# Fitting a minibinder to a proline dehydrogenase family protein

How can a small protein settle on a surface that mixes exposed β-strands, greasy patches and charged side chains? It must replace the hydrogen bonds that water supplies while fitting the shapes around them. That is the problem here for a 92-residue minibinder and its target, a proline dehydrogenase family protein from Burkholderiaceae. Nothing below is measured: every structure and outcome is a prediction.

Target sequence: MEDINCTQKALDAFAKLEADGYSVGIALQAYLTRTYDDIVPLQARKSRMRICKGIYAEASEHLVDGASRDRAAINAHFVRHVSSTIQAGSFVGIATHDAQLIDALTKWLQRERIDRSRFEFQMLLGVCEPMRNALLAQGFNVGVYVPYGHDWYGYSTRRIKENPRIAGYIIAAMLHRNRAR

Starting binder: MVRNRFILEGSDDGIRIHLRADVSDEEKREEILEALEEFLESLGIDVAEDLREAVRELEDGREIRIFFPPPEARFDVEKARRLLERLRRILR

A model of the two together, with the target as the first chain:
Amino acid sequence: MEDINCTQKALDAFAKLEADGYSVGIALQAYLTRTYDDIVPLQARKSRMRICKGIYAEASEHLVDGASRDRAAINAHFVRHVSSTIQAGSFVGIATHDAQLIDALTKWLQRERIDRSRFEFQMLLGVCEPMRNALLAQGFNVGVYVPYGHDWYGYSTRRIKENPRIAGYIIAAMLHRNRAR
Amino acid sequence: MVRNRFILEGSDDGIRIHLRADVSDEEKREEILEALEEFLESLGIDVAEDLREAVRELEDGREIRIFFPPPEARFDVEKARRLLERLRRILR
């Protein structure tokens, strides 16, 4: 319930700021069934969007089928939201470290000859660097986010739950930032 | 063409700030840092020294992408508007 209220509050705030002409963007989560509805007015306005799989535990009634059992079940919905947003003329940030999802999207983007100005991949600094380098070698744009704040460990543990093989990268990034004190 | 020099993104997935500053002026970089510090402190977020260095070292044509994960980073439209208005004036 509170996560649903947070989503609506974020959408309402974004709409007010966008209407006032500020440079703002909104993130949508592909694992939520409501995203199919929320995305429509955003696409109509050509709003800047970031699409991600989802990071919070949600009651299964709010999630797309199978998402609570298998994160791969989200991938088709993710691709659909990305492709429809590009077709609508919005900029889309493709926010994932999932190798299968990235492979599917790069193949689709290349086959359809999508203008690279319409999208970018978005990744966390120090996570899956070989994957990032492979995307750059293919000529894709990649935005790299630097996590700040002393509480970014909580975010990193949620990423480990989603993809345990990145645990080593996250631990190394944590040790590096702690030494920078 | 005018490029977006800052973007604020928010949702239940945290707060993200894209800062692309065509700013070679050290005074403007310090004003941007002050605006960011005020915003982050108003949200209860401690400002890390490596963030301060990153903003001070930001070169023309470069971009920094800053991420504050939940639960510490809660979206607040009034505070976000204050940040965005300050940045608009600084980067005018």

Each round edits the best design so far and is compared with it.

## Round 1: D50L and E72R

What happens when two binder acids go, one in the second helix and one in a loop? The variant scores far below the starting design, and both edits are dropped. Binder Asp50 lies against target Tyr148 and forms a salt bridge with target Arg177, while binder Glu72 has no lasting contact. Leucine cannot make that bridge, but the variant has no reliable pose, and neither edit can be singled out.

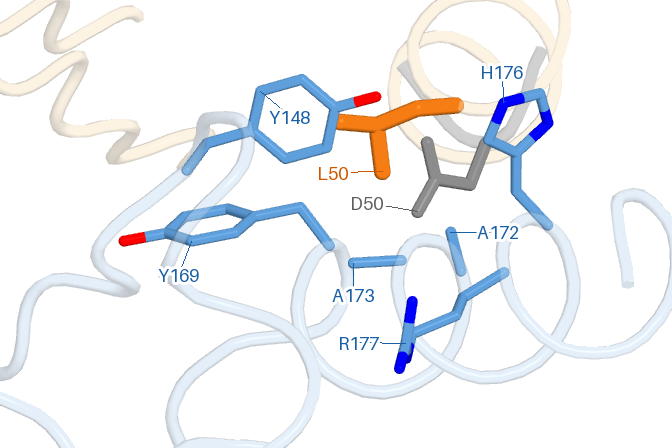
D50L near target Tyr148 and Arg177, with the old side chain gray, the new one orange and target residues blue. Here and below, any dashes link polar atoms that lie close in one sampled model; the discussion ignores those that don't recur across predictions.

## Round 2: A48S and L84F

How does the binder fare with a loop serine and a phenylalanine in its third helix? It comes out ahead in the prediction, and both edits stay. Binder Ala48 only grazes target Tyr148, and serine finds no regular partner. At binder position 84, leucine touches target Leu17 and Tyr22, whereas phenylalanine covers Tyr22, Ser23 and Val24. The pose shifts, and binder Ala80 replaces Arg81 against target Leu17. The broad ring may fit better, though it is not tested alone.

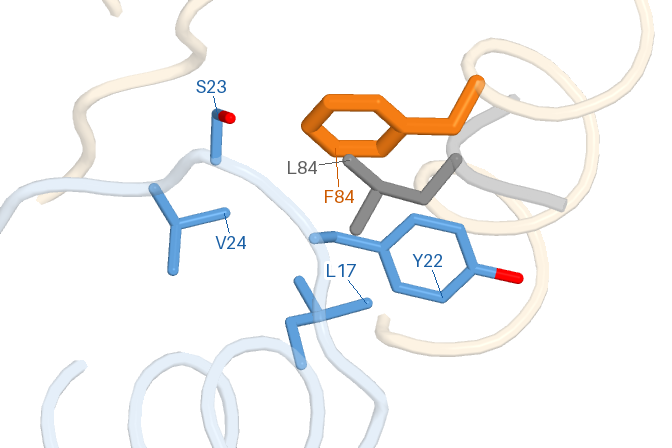
L84F with target Leu17, Tyr22, Ser23 and Val24.

## Round 3: R16D, E57V and R81N

What follows from changing three charged binder residues together? The design ranks far lower and is set aside. Arg16, in the second strand, rests on target Arg50 and Tyr145. Arg81, in the third helix, pairs with target Asp20 and leans on Tyr22, while Glu57 in the second helix has no steady partner. Shortening both arginines could cost reach and packing, but no dependable pose emerges to show this.

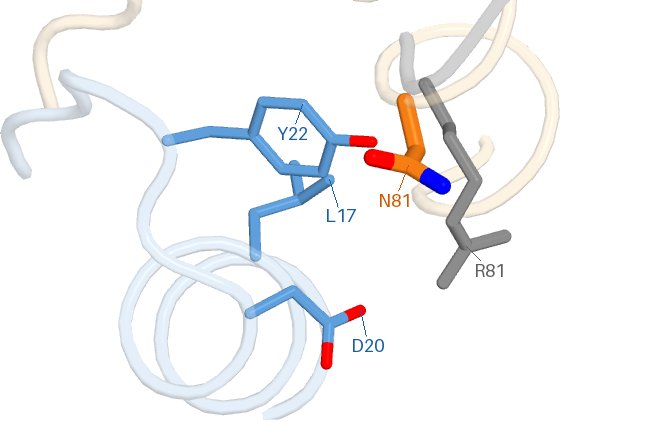
R81N laid onto the earlier design's pose, near target Leu17, Asp20 and Tyr22.

## Round 4: I66A

What does trimming an isoleucine in the binder's third strand do? The edit is predicted to improve binding and is carried forward. Binder Ile66 hardly reaches target Tyr145, whereas alanine sits against target Tyr148, as binder Leu51 now does too. Binder His18 loses its hold on target Tyr145, and binder Ile7 leaves target Val24. Removing the branched side chain may let the binder settle around Tyr148.

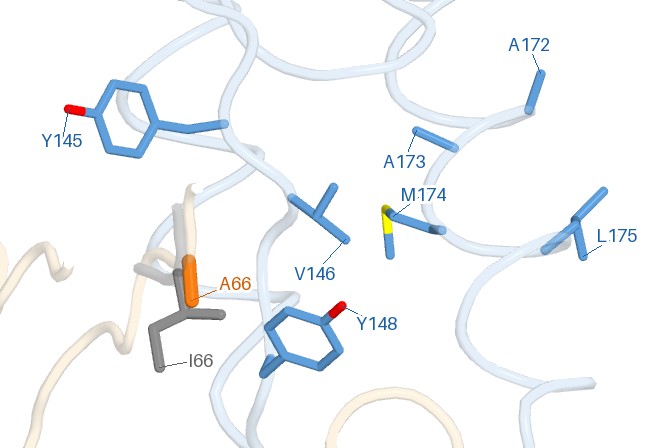
I66A with target Tyr145, Val146 and Tyr148.

## Round 5: L8P

How does proline do in the binder's first strand? It scores far below the best design so far and is discarded. The backbone of binder Leu8 hydrogen-bonds to those of target Ser23 and Gly25, and the variant has no convincing pose. Proline lacks a backbone NH and suits strand pairing poorly, although losing the leucine side chain may also matter.

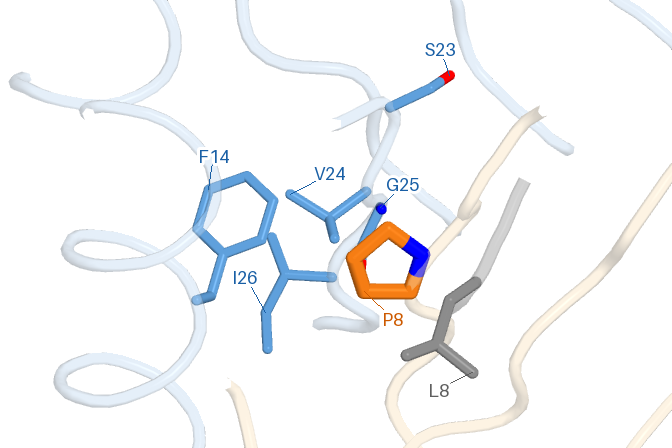
L8P laid onto the earlier design's pose, beside target Ser23, Val24 and Gly25.

## Round 6: E9Q, F75L and V77I

What comes of three conservative swaps? Together they are predicted to be strongly deleterious, so none stays. Binder Glu9, in the first strand, lies against target Gly25 and Arg50. Binder Phe75, in a loop, covers Ala10, Ala13, Phe14 and Leu17 on a target helix, and nearby binder Val77 meets target Ala13, Lys16 and Leu17. Lost charge or altered hydrophobic shape could be responsible, but the model cannot place this variant with confidence.

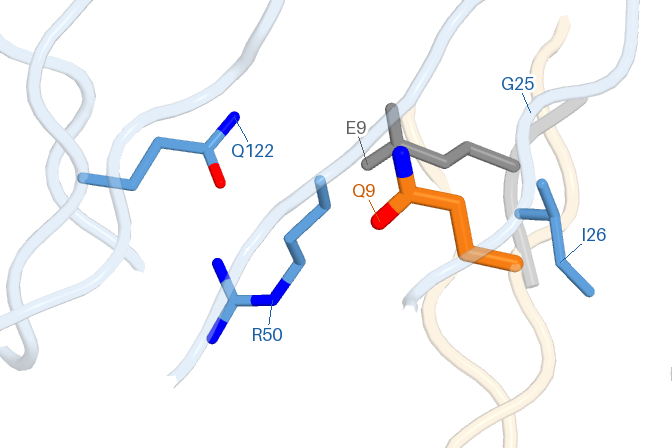
E9Q with target Gly25, Ile26 and Arg50.

## Round 7: D12E, R65I and E85D

Where do edits in a loop, the third strand and the third helix leave the binder? It comes out far behind in the prediction, and the edits are dropped. Binder Asp12 hydrogen-bonds to target Thr7 and touches Gln29, while the longer glutamate ends up near the like charge of target Glu58. Binder Arg65 forms a salt bridge with target Glu120, lies along Gly143 to Tyr145 and pairs backbones with Val146; isoleucine merely rests on Val146. Shortening binder Glu85 loses a hydrogen bond to target Tyr22. The pose shifts, and any of these losses could contribute.

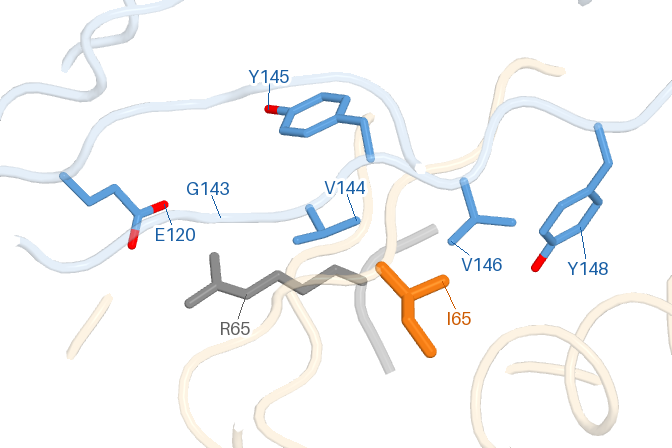
R65I with target Glu120, Gly143, Val144, Tyr145 and Val146.

## Round 8: E49L, F75W and R81H

What about leucine in the second helix, tryptophan in a loop and histidine in the third helix? This binder ranks much lower and is not kept. Binder position 49 makes no stable contact either way. Trp75 retains only target Ala10 from the patch that phenylalanine covers. His81 hydrogen-bonds to target Tyr22 but gives up the salt bridge with Asp20. Those losses may outweigh new contacts with target Tyr148 and His150.

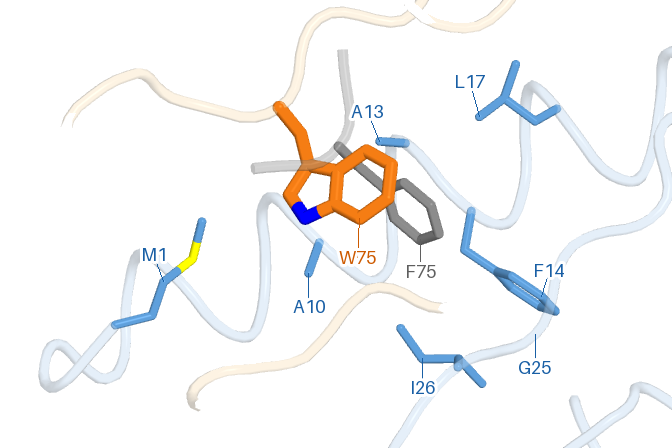
F75W with target Ala10, Ala13, Phe14 and Leu17.

## Round 9: L8T

Can threonine stand in for the binder's first-strand leucine? It is predicted to impair binding severely, so Leu8 remains. No trustworthy pose replaces the pairing with target Ser23 and Gly25. Threonine has a backbone NH and generally suits strands, so the result shared with proline suggests that leucine's hydrophobic side chain matters, perhaps by supporting the strand. The backbone contacts alone do not explain it.

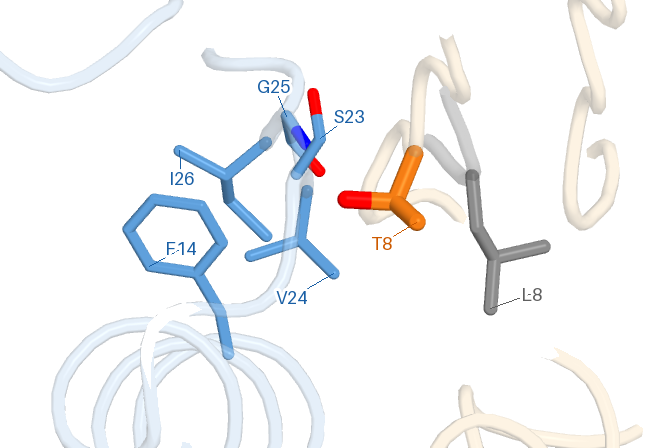
L8T laid onto the earlier design's pose, near target Phe14, Ser23 and Gly25.

## Round 10: R16E

What does a lone charge reversal in the binder's second strand achieve? It scores below the best design so far, and arginine stays. Binder Arg16 touches target Arg50 and Tyr145 despite sharing Arg50's charge. Glutamate keeps both contacts and adds a salt bridge to Arg50, while binder Glu9 moves from target Arg50 to Arg48. The contacts give no clear reason for the decline: an added salt bridge is no guarantee of a gain.

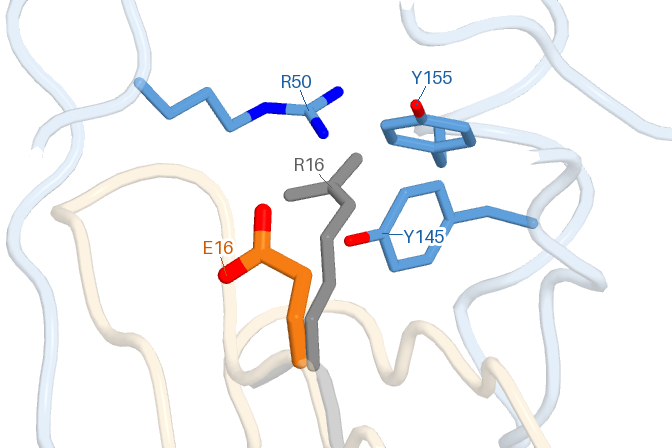
R16E with target Arg50, Tyr145 and Tyr155.

## Round 11: D12V and R74K

How do these two loop edits fare? The pair ranks far lower and is abandoned. Binder Val12 touches target Thr7 but loses aspartate's hydrogen bond to it and the contact with target Gln29. Neither residue at binder position 74 engages the target steadily. The pose moves, and binder Ala66 leaves target Tyr148. As in round 7, replacing Asp12 accompanies a large drop, though again alongside another change.

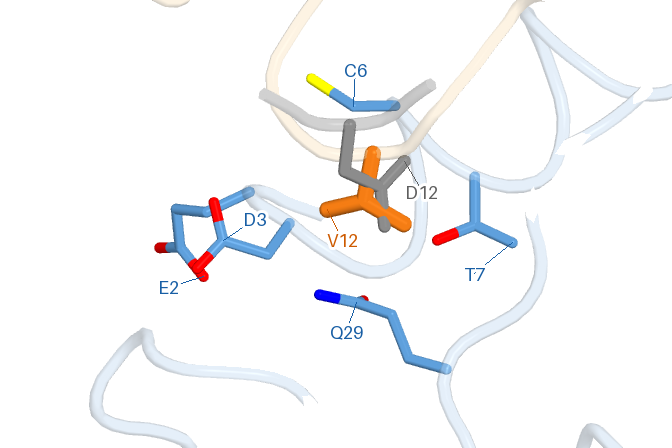
D12V with target Cys6, Thr7 and Gln29.

## Round 12: G10L, A66L and F67Y

What happens when the binder's first and third strands gain larger side chains? The combination is predicted to be beneficial and becomes the best design so far. Binder Leu10 keeps glycine's backbone bonds to target Gly25 and Ala27 and adds contact with Ala13 and Phe14. Binder Leu66 meets target Val146 instead of Tyr148, so position 66 need not be small. Binder Tyr67 preserves phenylalanine's backbone bonds to target Val146 and Tyr148 and its packing against Pro147 and Tyr155. The pose shifts, with binder Asp12 reaching target Cys6. Extra hydrophobic burial is a plausible cause, but no edit earns separate credit.

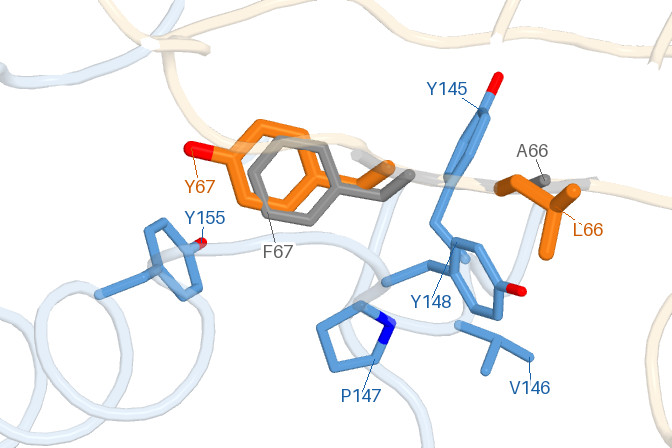
F67Y and A66L with target Val146, Pro147, Tyr148 and Tyr155.

## Round 13: R81K

Does it matter which basic residue sits here in the binder's third helix? The swap is predicted to be neutral and is not adopted. Lysine keeps arginine's salt bridge with target Asp20 and its contact with Tyr22, and also touches Leu17. A long, positive side chain appears sufficient.

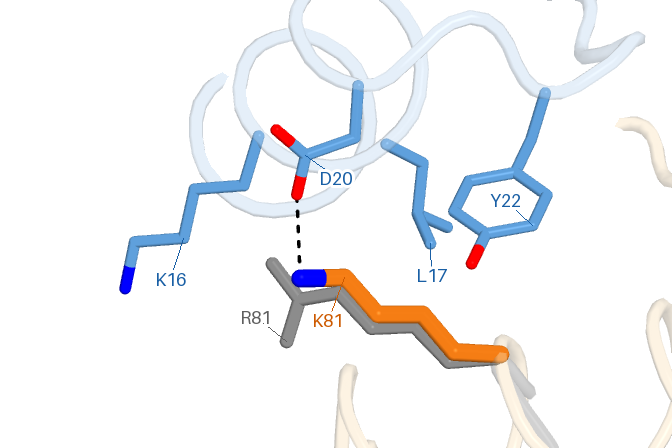
R81K with target Leu17, Asp20 and Tyr22.

## Round 14: R81K and R82E

And if the neighboring binder charge is reversed as well? The variant scores about level with the best design so far, which stays. Binder Lys81 again pairs with target Asp20, and position 82 has no persistent contact with either charge. Given round 13, R82E seems to matter little.

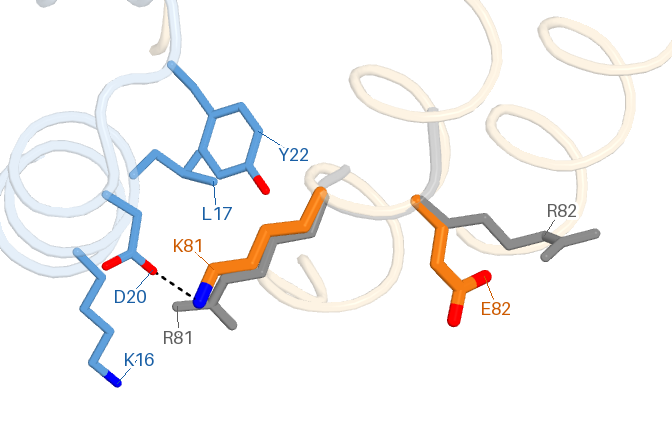
R81K and R82E, with target Leu17, Asp20 and Tyr22.

## Round 15: L19I

What does exchanging isomers in the binder's second strand change? The design ranks about the same, and leucine is retained. Neither side chain holds a target contact, which probably explains the tolerance.

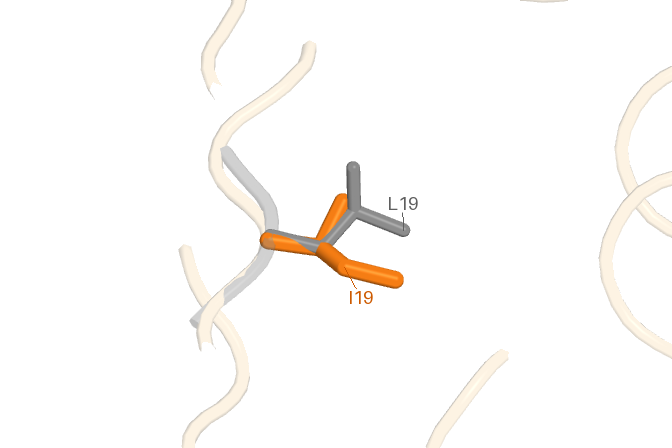
L19I, with no target residue close enough to draw.

## Round 16: R16F and S48P

How does the binder do with a strand phenylalanine and a loop proline? It comes out behind in the prediction, and both edits are dropped. Binder Phe16 keeps arginine's contacts with target Arg50 and Tyr145 without the like charge. Binder Ser48 by now hydrogen-bonds to target Tyr148 through both backbone and side chain, whereas proline simply lies against Tyr148 and Gly149. The lost bonds may matter, but so may replacing Arg16.

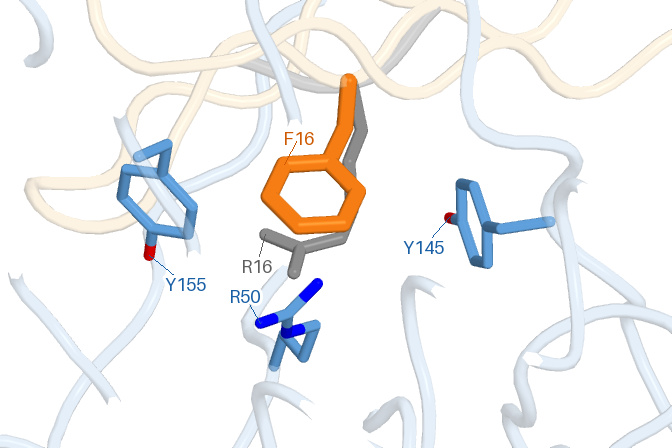
R16F with target Arg50, Tyr145 and Tyr155.

## What this target wants

The best design overall comes from round 12 and carries G10L, A48S, I66L, F67Y and L84F relative to the start. It ranks far higher than the starting binder, with a confidently predicted interface.

Final binder: MVRNRFILELSDDGIRIHLRADVSDEEKREEILEALEEFLESLGIDVSEDLREAVRELEDGREIRLYFPPPEARFDVEKARRLFERLRRILR

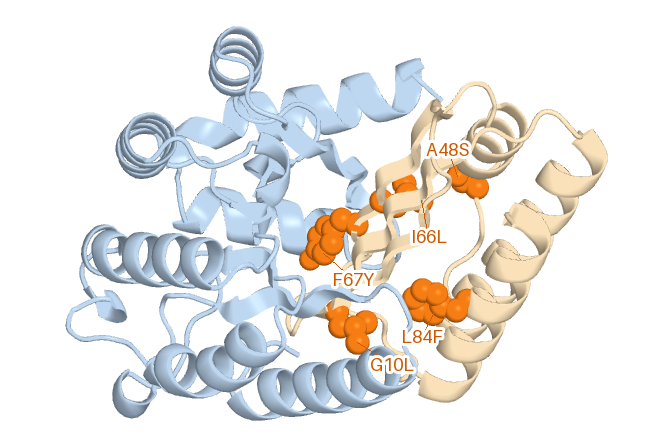
The final complex, with the target pale blue, the binder pale orange and side chains that differ from the start as orange spheres.

The predictions favor two stretches of backbone pairing: binder Leu8 and Leu10 with target Ser23, Gly25 and Ala27, and binder Arg65 and Tyr67 with target Val146 and Tyr148. Around these, they favor hydrophobic binder side chains: Leu10, Phe75 and Val77 on the target helix bearing Ala13, Phe84 by target Tyr22 to Val24, and an aromatic ring at 67 against target Tyr155. Binder position 66 does better with alanine than isoleucine, and accepts leucine alongside other edits.

The favored polar pairs, binder first, are Asp12 with Thr7 and Gln29, Ser48 with Tyr148, Arg65 with Glu120, arginine or lysine at 81 with Asp20, and Glu85 with Tyr22. Much of this evidence comes from combined edits. The clearest things to avoid are proline or threonine at binder position 8 and glutamate at 16, however inviting its salt bridge looks.